Scientist: The target is a DUF4357 domain-containing protein from Paenibacillaceae.

Target sequence: MLTIKAKLKPAPQSNLTANIFLNDATGVYDSSAGIYERVVLLPGSILAKHDTKGWIYRDLESLVRSEHVEKIGNQYKVLKPIVGSTSGTAAAVLGEGVVPNGFDEWKLATGKSINESGER

Starting minibinder: MSERARTEAEFTRRFAPRMLRRIRESKRYLRSPASKGLPPYIRRLVEAAVRSMEREVRENFGQ

Every structure and effect on binding here is computed, not measured, and reflects how a structure prediction model rates the interface.

The first round is S26A, in the binder's helix 1. What does it do?

Colleague: The serine only grazes target L42 and P43. The mutant scores below the starting design, which remains the parent. Alanine just brushes P43, while binder M53 and E56 gain contacts elsewhere. The hydroxyl may matter, but the contacts don't show how.

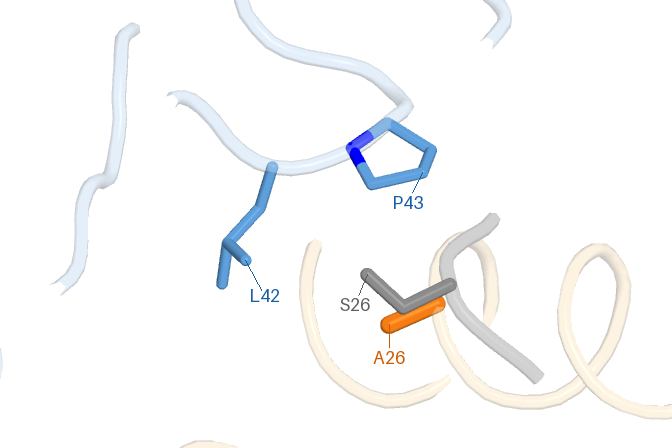
S26A beside target L42 and P43, with the old side chain gray, the new one orange and target residues blue. Throughout, dashed lines are the polar contacts of just the one model drawn; the text follows the consensus of the predictions, so the two can differ.

Scientist: What about R18Q, also in helix 1?

Colleague: The arginine rests against target N23 and hydrogen-bonds to its backbone. By the model, the mutant is more likely to bind, and it becomes the parent. Glutamine keeps that bond and adds one to target T26. Its shorter amide, both donor and acceptor, probably suits this polar patch.

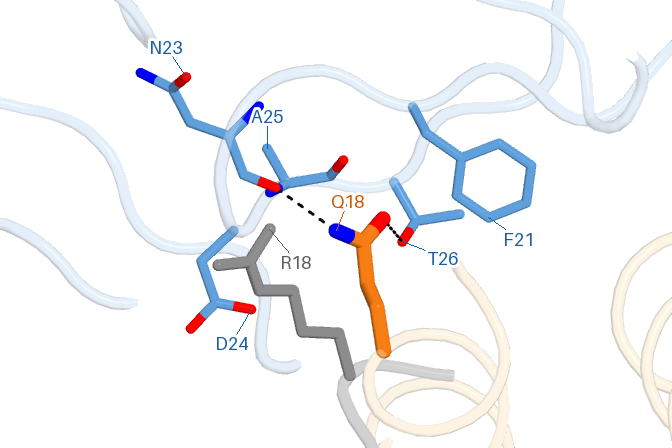
R18Q with target F21 and N23 through T26.

Scientist: And E25D with V46N?

Colleague: E25, in helix 1, contacts target P43 and G44 and forms a salt bridge with K77. V46, in helix 3, sits against target L42 and P81. The pair scores far below the parent, and the model cannot place the binder reliably. An amide on that hydrophobic patch could be costly, though the mutations aren't separated.

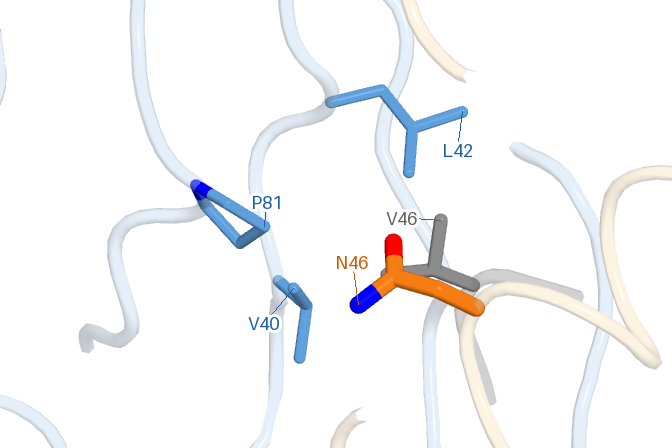
V46N overlaid on the parent's pose, near target V40, L42 and P81.

Scientist: Suppose E25D comes with F15R instead?

Colleague: Binder F15, in helix 1, lies against target F21. This combination is less likely to bind, by the model. The binder docks differently: R15 has no lasting contact, and D25 meets target P100 and the N101 backbone, near the like charges of D104 and E105. Losing the aromatic pairing may contribute.

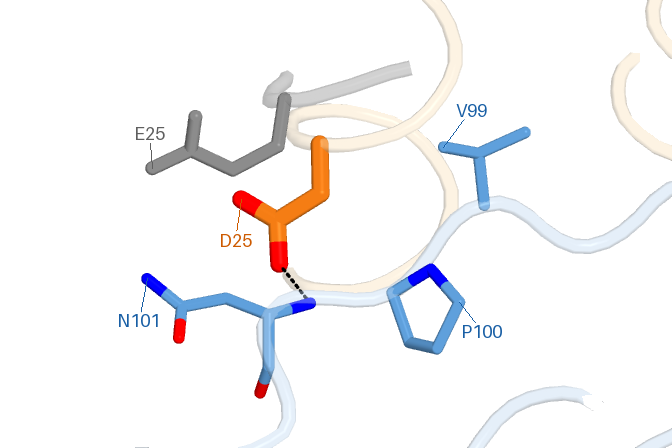
E25D near target V99, P100 and N101, with the parent overlaid on the variant's pose.

Scientist: How do Q18Y and L45V fare?

Colleague: Q18 has its bonds to target N23 and T26, and L45, in helix 3, touches target V28. Together they score far below the parent. Tyrosine leans on target D24 and makes neither bond, while valine touches V28 and V40. The missing bonds are a plausible cause, but L45V may share the blame.

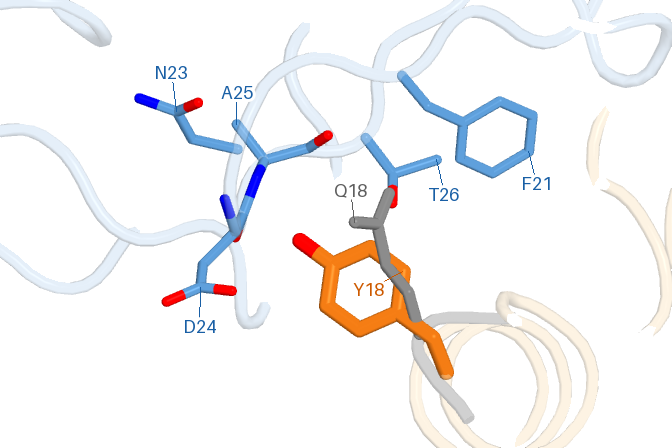
Q18Y with target F21 and N23 through T26.

Scientist: And Q18W alone?

Colleague: It replaces the same hydrogen-bonding glutamine, and the model rates binding far less likely. No dependable placement emerges. With the tyrosine result, this suggests the site prefers a slim polar side chain to a ring.

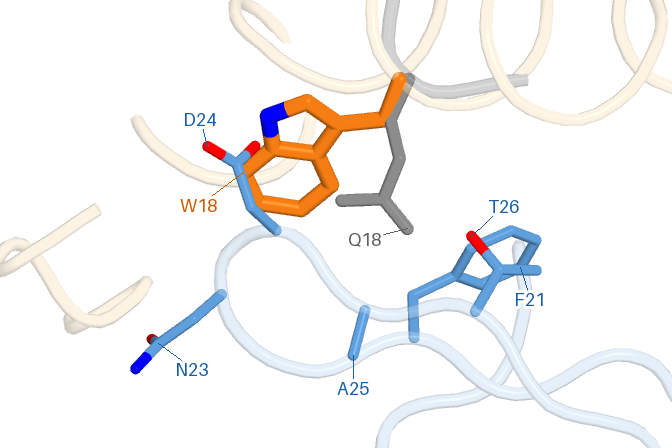
Q18W with target F21 and N23 through T26.

Scientist: What happens with A49K, in helix 3?

Colleague: The alanine's backbone hydrogen-bonds to target N19. Lysine scores far below the parent, leaving the docking uncertain. With the helix so close to the target, there is probably little room for a long, charged side chain.

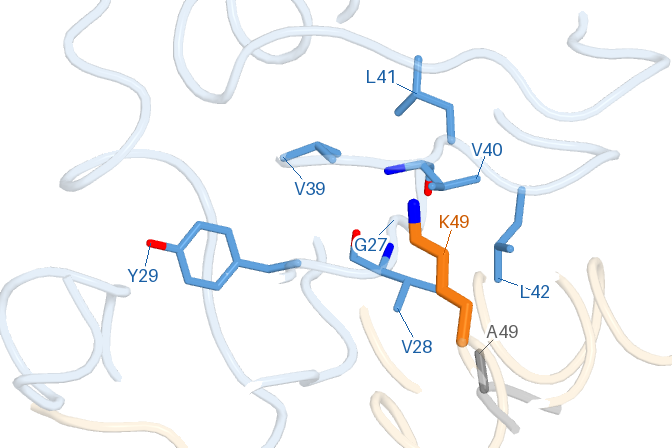
A49K overlaid on the parent's pose, near target G27 through Y29 and V39 through L42.

Scientist: What about Y29R, in helix 1?

Colleague: The tyrosine lies across target P43, K80 and P81. By the model, the mutant is far less likely to bind, and its position is unresolved. Aromatic rings stack well on prolines; arginine presumably loses that fit and brings positive charge near K80.

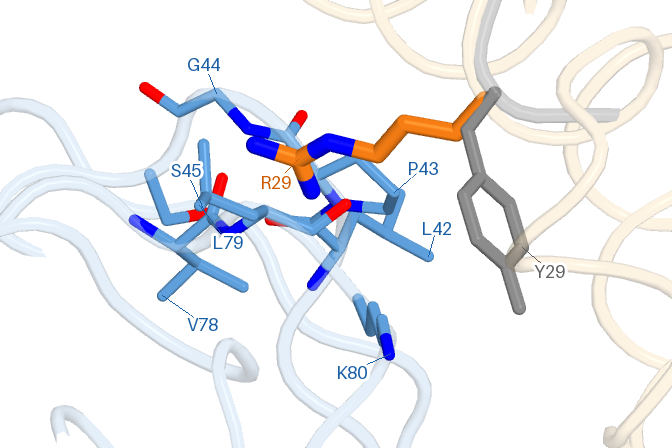
Y29R overlaid on the parent's pose, near target L42 through S45 and V78 through K80.

Scientist: And A16L, in the same helix?

Colleague: The alanine has no consistent target contact. Leucine scores above the parent and is carried forward. It makes no lasting contact either, but binder T12 gains a hydrogen bond to the target's A109 backbone, and Q18 switches its backbone partner from N23 to A25. The effect seems indirect, perhaps through the binder's own packing.

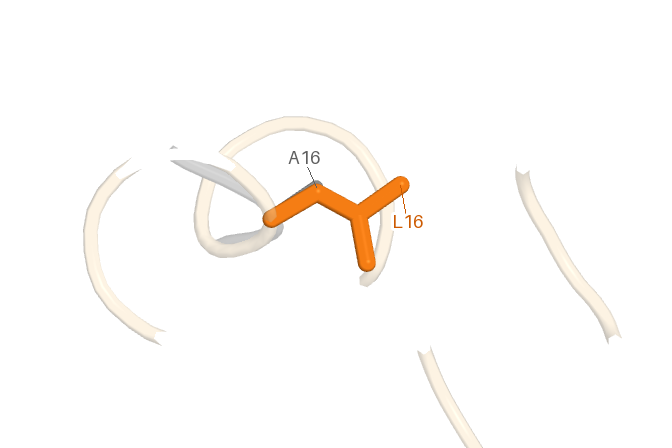
A16L, with no target residue close enough to draw.

Scientist: What does S26R do?

Colleague: This is the serine that skims target L42 and P43. The mutant scores far below the parent, with no trustworthy docking. Arginine may crowd the site, and since alanine also lost ground, both small size and the hydroxyl may count.

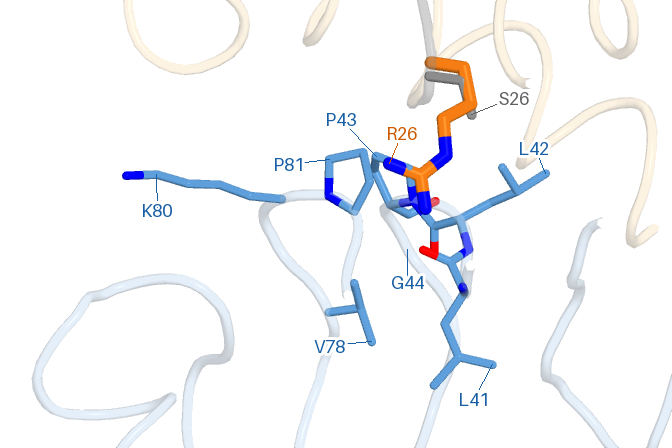
S26R overlaid on the parent's pose, near target L41 through G44, V78, K80 and P81.

Scientist: How about Y41R and S52T, both in helix 3?

Colleague: Y41 hydrogen-bonds to target D30, and S52 lightly touches target N19. The model finds this pair more likely to bind, making it the new parent. R41 forms a salt bridge with D30 and bonds to the E37 backbone, while T52 still only grazes N19. Elsewhere, binder E8 gains a salt bridge with target K112. Charge pairing at D30 is an appealing explanation, but neither mutation is tested alone.

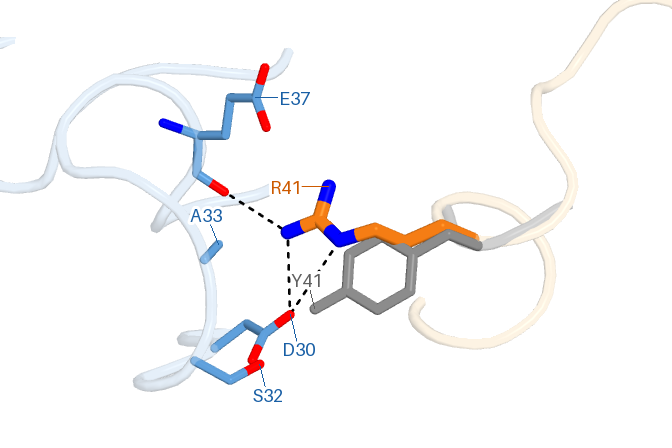
Y41R with target D30, S32, A33 and E37.

Scientist: And R22Y, in helix 1?

Colleague: R22 forms a salt bridge with target D24, bonds to the D24 and G44 backbones, and contacts T26, L42 and G44. Tyrosine scores far below it. The new residue bonds to the D24 and A25 backbones and touches A25, T26 and G44, but loses L42 and the salt bridge. The binder's E8 bridge and F15 contact with target A109 also go, so the rigid ring may shift the helix.

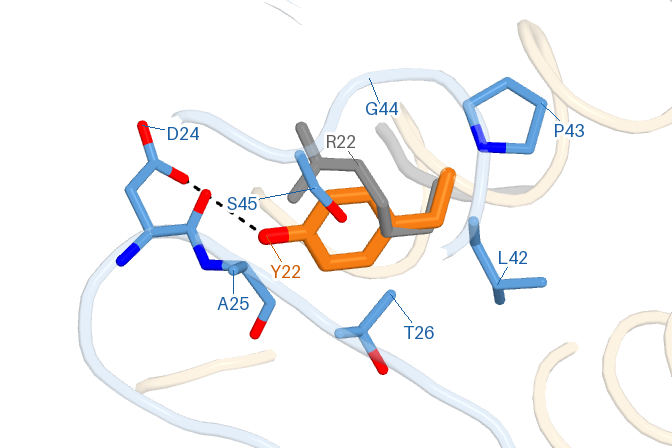
R22Y with target D24 through T26 and L42 through S45.

Scientist: What about R22V with E8R?

Colleague: R22 has that same network, and E8, early in helix 1, touches target T110 and pairs with K112. This variant scores level with the parent, which stays. Valine keeps T26, L42 and G44, while R8 just brushes A109 and T110. Both salt bridges appear dispensable in this combination, so tyrosine's trouble is more likely shape than lost charge.

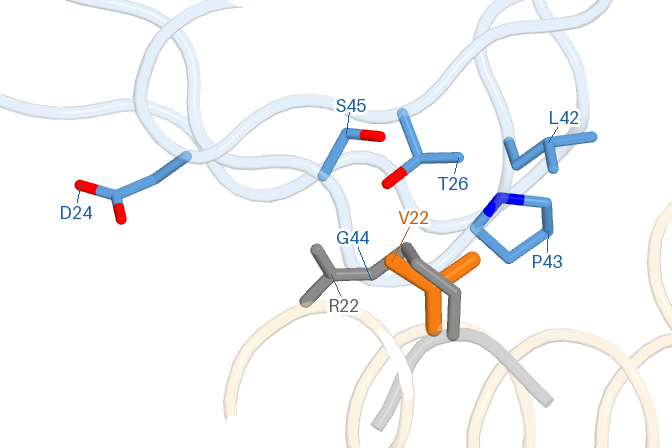
R22V with target D24, T26 and L42 through S45.

Scientist: And E25D with L38E?

Colleague: In this parent, E25 touches target G44, and L38, in a binder loop, touches target P81. By the model, binding is about as likely as before, so the parent is unchanged. D25 contacts P43 and G44, and E38 still reaches P81. Aspartate can be tolerated, which casts suspicion on its earlier partners, V46N and F15R, though the parent differed then.

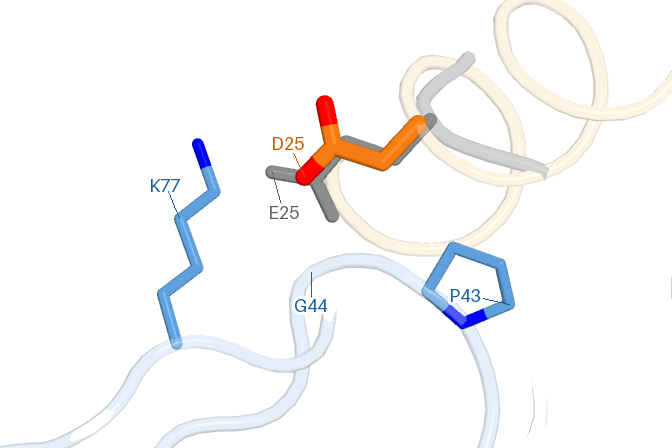
E25D with target P43, G44 and K77.

Scientist: What if E25D is paired with V46E?

Colleague: E25 again starts against target G44, and V46 against L42 and P81. The result scores far below the parent, and the model settles on no convincing complex. Since E25D was tolerated alongside L38E, the likely cause is burying a charge on that hydrophobic patch.

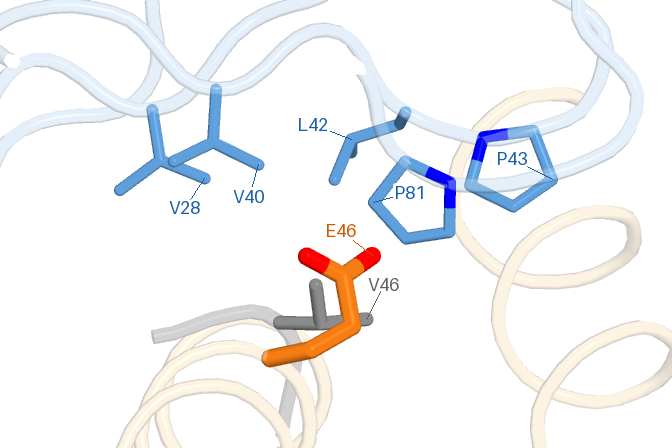
V46E overlaid on the parent's pose, near target V28, V40, L42, P43 and P81.

Scientist: How does R4D fare, at the start of helix 1?

Colleague: The arginine sits near the like charge of target K112. The mutant scores about even with the parent and isn't kept. Aspartate finds no stable partner, suggesting that the repulsion at this edge costs little.

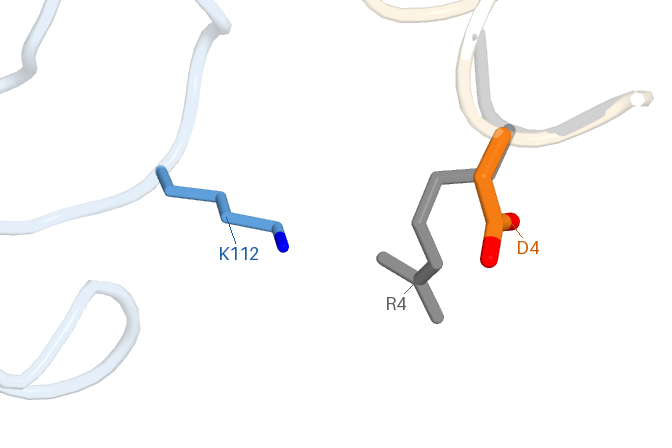
R4D with target K112.

Scientist: And F11R, further along that helix?

Colleague: The phenylalanine rests on target T110 and G111. Predicted binding is essentially unchanged, and the parent stands. Arginine only skims those residues, and a few other contacts fade, so the ring seems to contribute little.

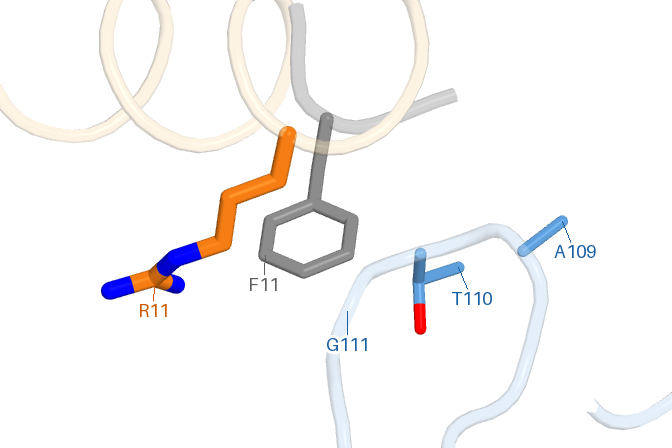
F11R with target A109, T110 and G111.

Scientist: Which design is best overall?

Colleague: The one carrying A16L, R18Q, Y41R and S52T. It scores far above the start, with a confidently predicted interface.

Final sequence: MSERARTEAEFTRRFLPQMLRRIRESKRYLRSPASKGLPPRIRRLVEAAVRTMEREVRENFGQ

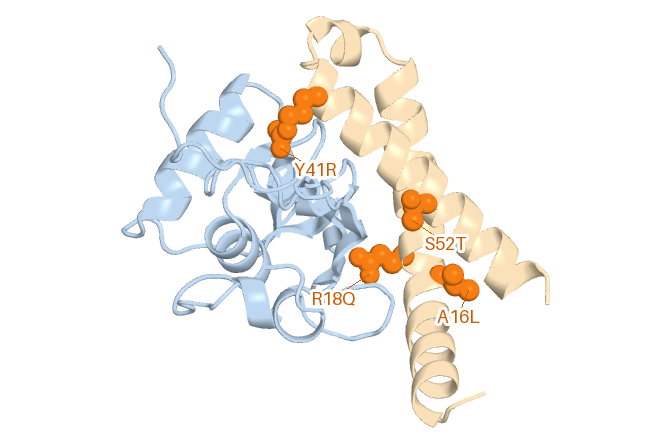
The final complex, with the target pale blue, the binder pale orange and changed side chains as orange spheres.

Scientist: So what does this target want from a binder?

Colleague: The predictions favor hydrophobic cover for the target's L42, P43 and P81, supplied by the binder's aromatic Y29 and compact V46. They also appear to favor F15 against target F21, though that rests on a paired mutation.

Among polar contacts, they favor glutamine at binder position 18, bonding to target A25 and T26, and probably arginine at 41, facing target D30. Serine does best of those tried at 26, position 49 seems to need a small residue, and leucine at 16 appears to help indirectly. Position 22 accepts arginine or, alongside E8R, valine. Positions 4, 8, 11, 25 and 38 tolerate change, some tested only in pairs.

The changes to avoid, by the model, are aromatic rings at 18 or 22, long charged side chains at 26, 29 or 49, and probably polar or charged residues at 46.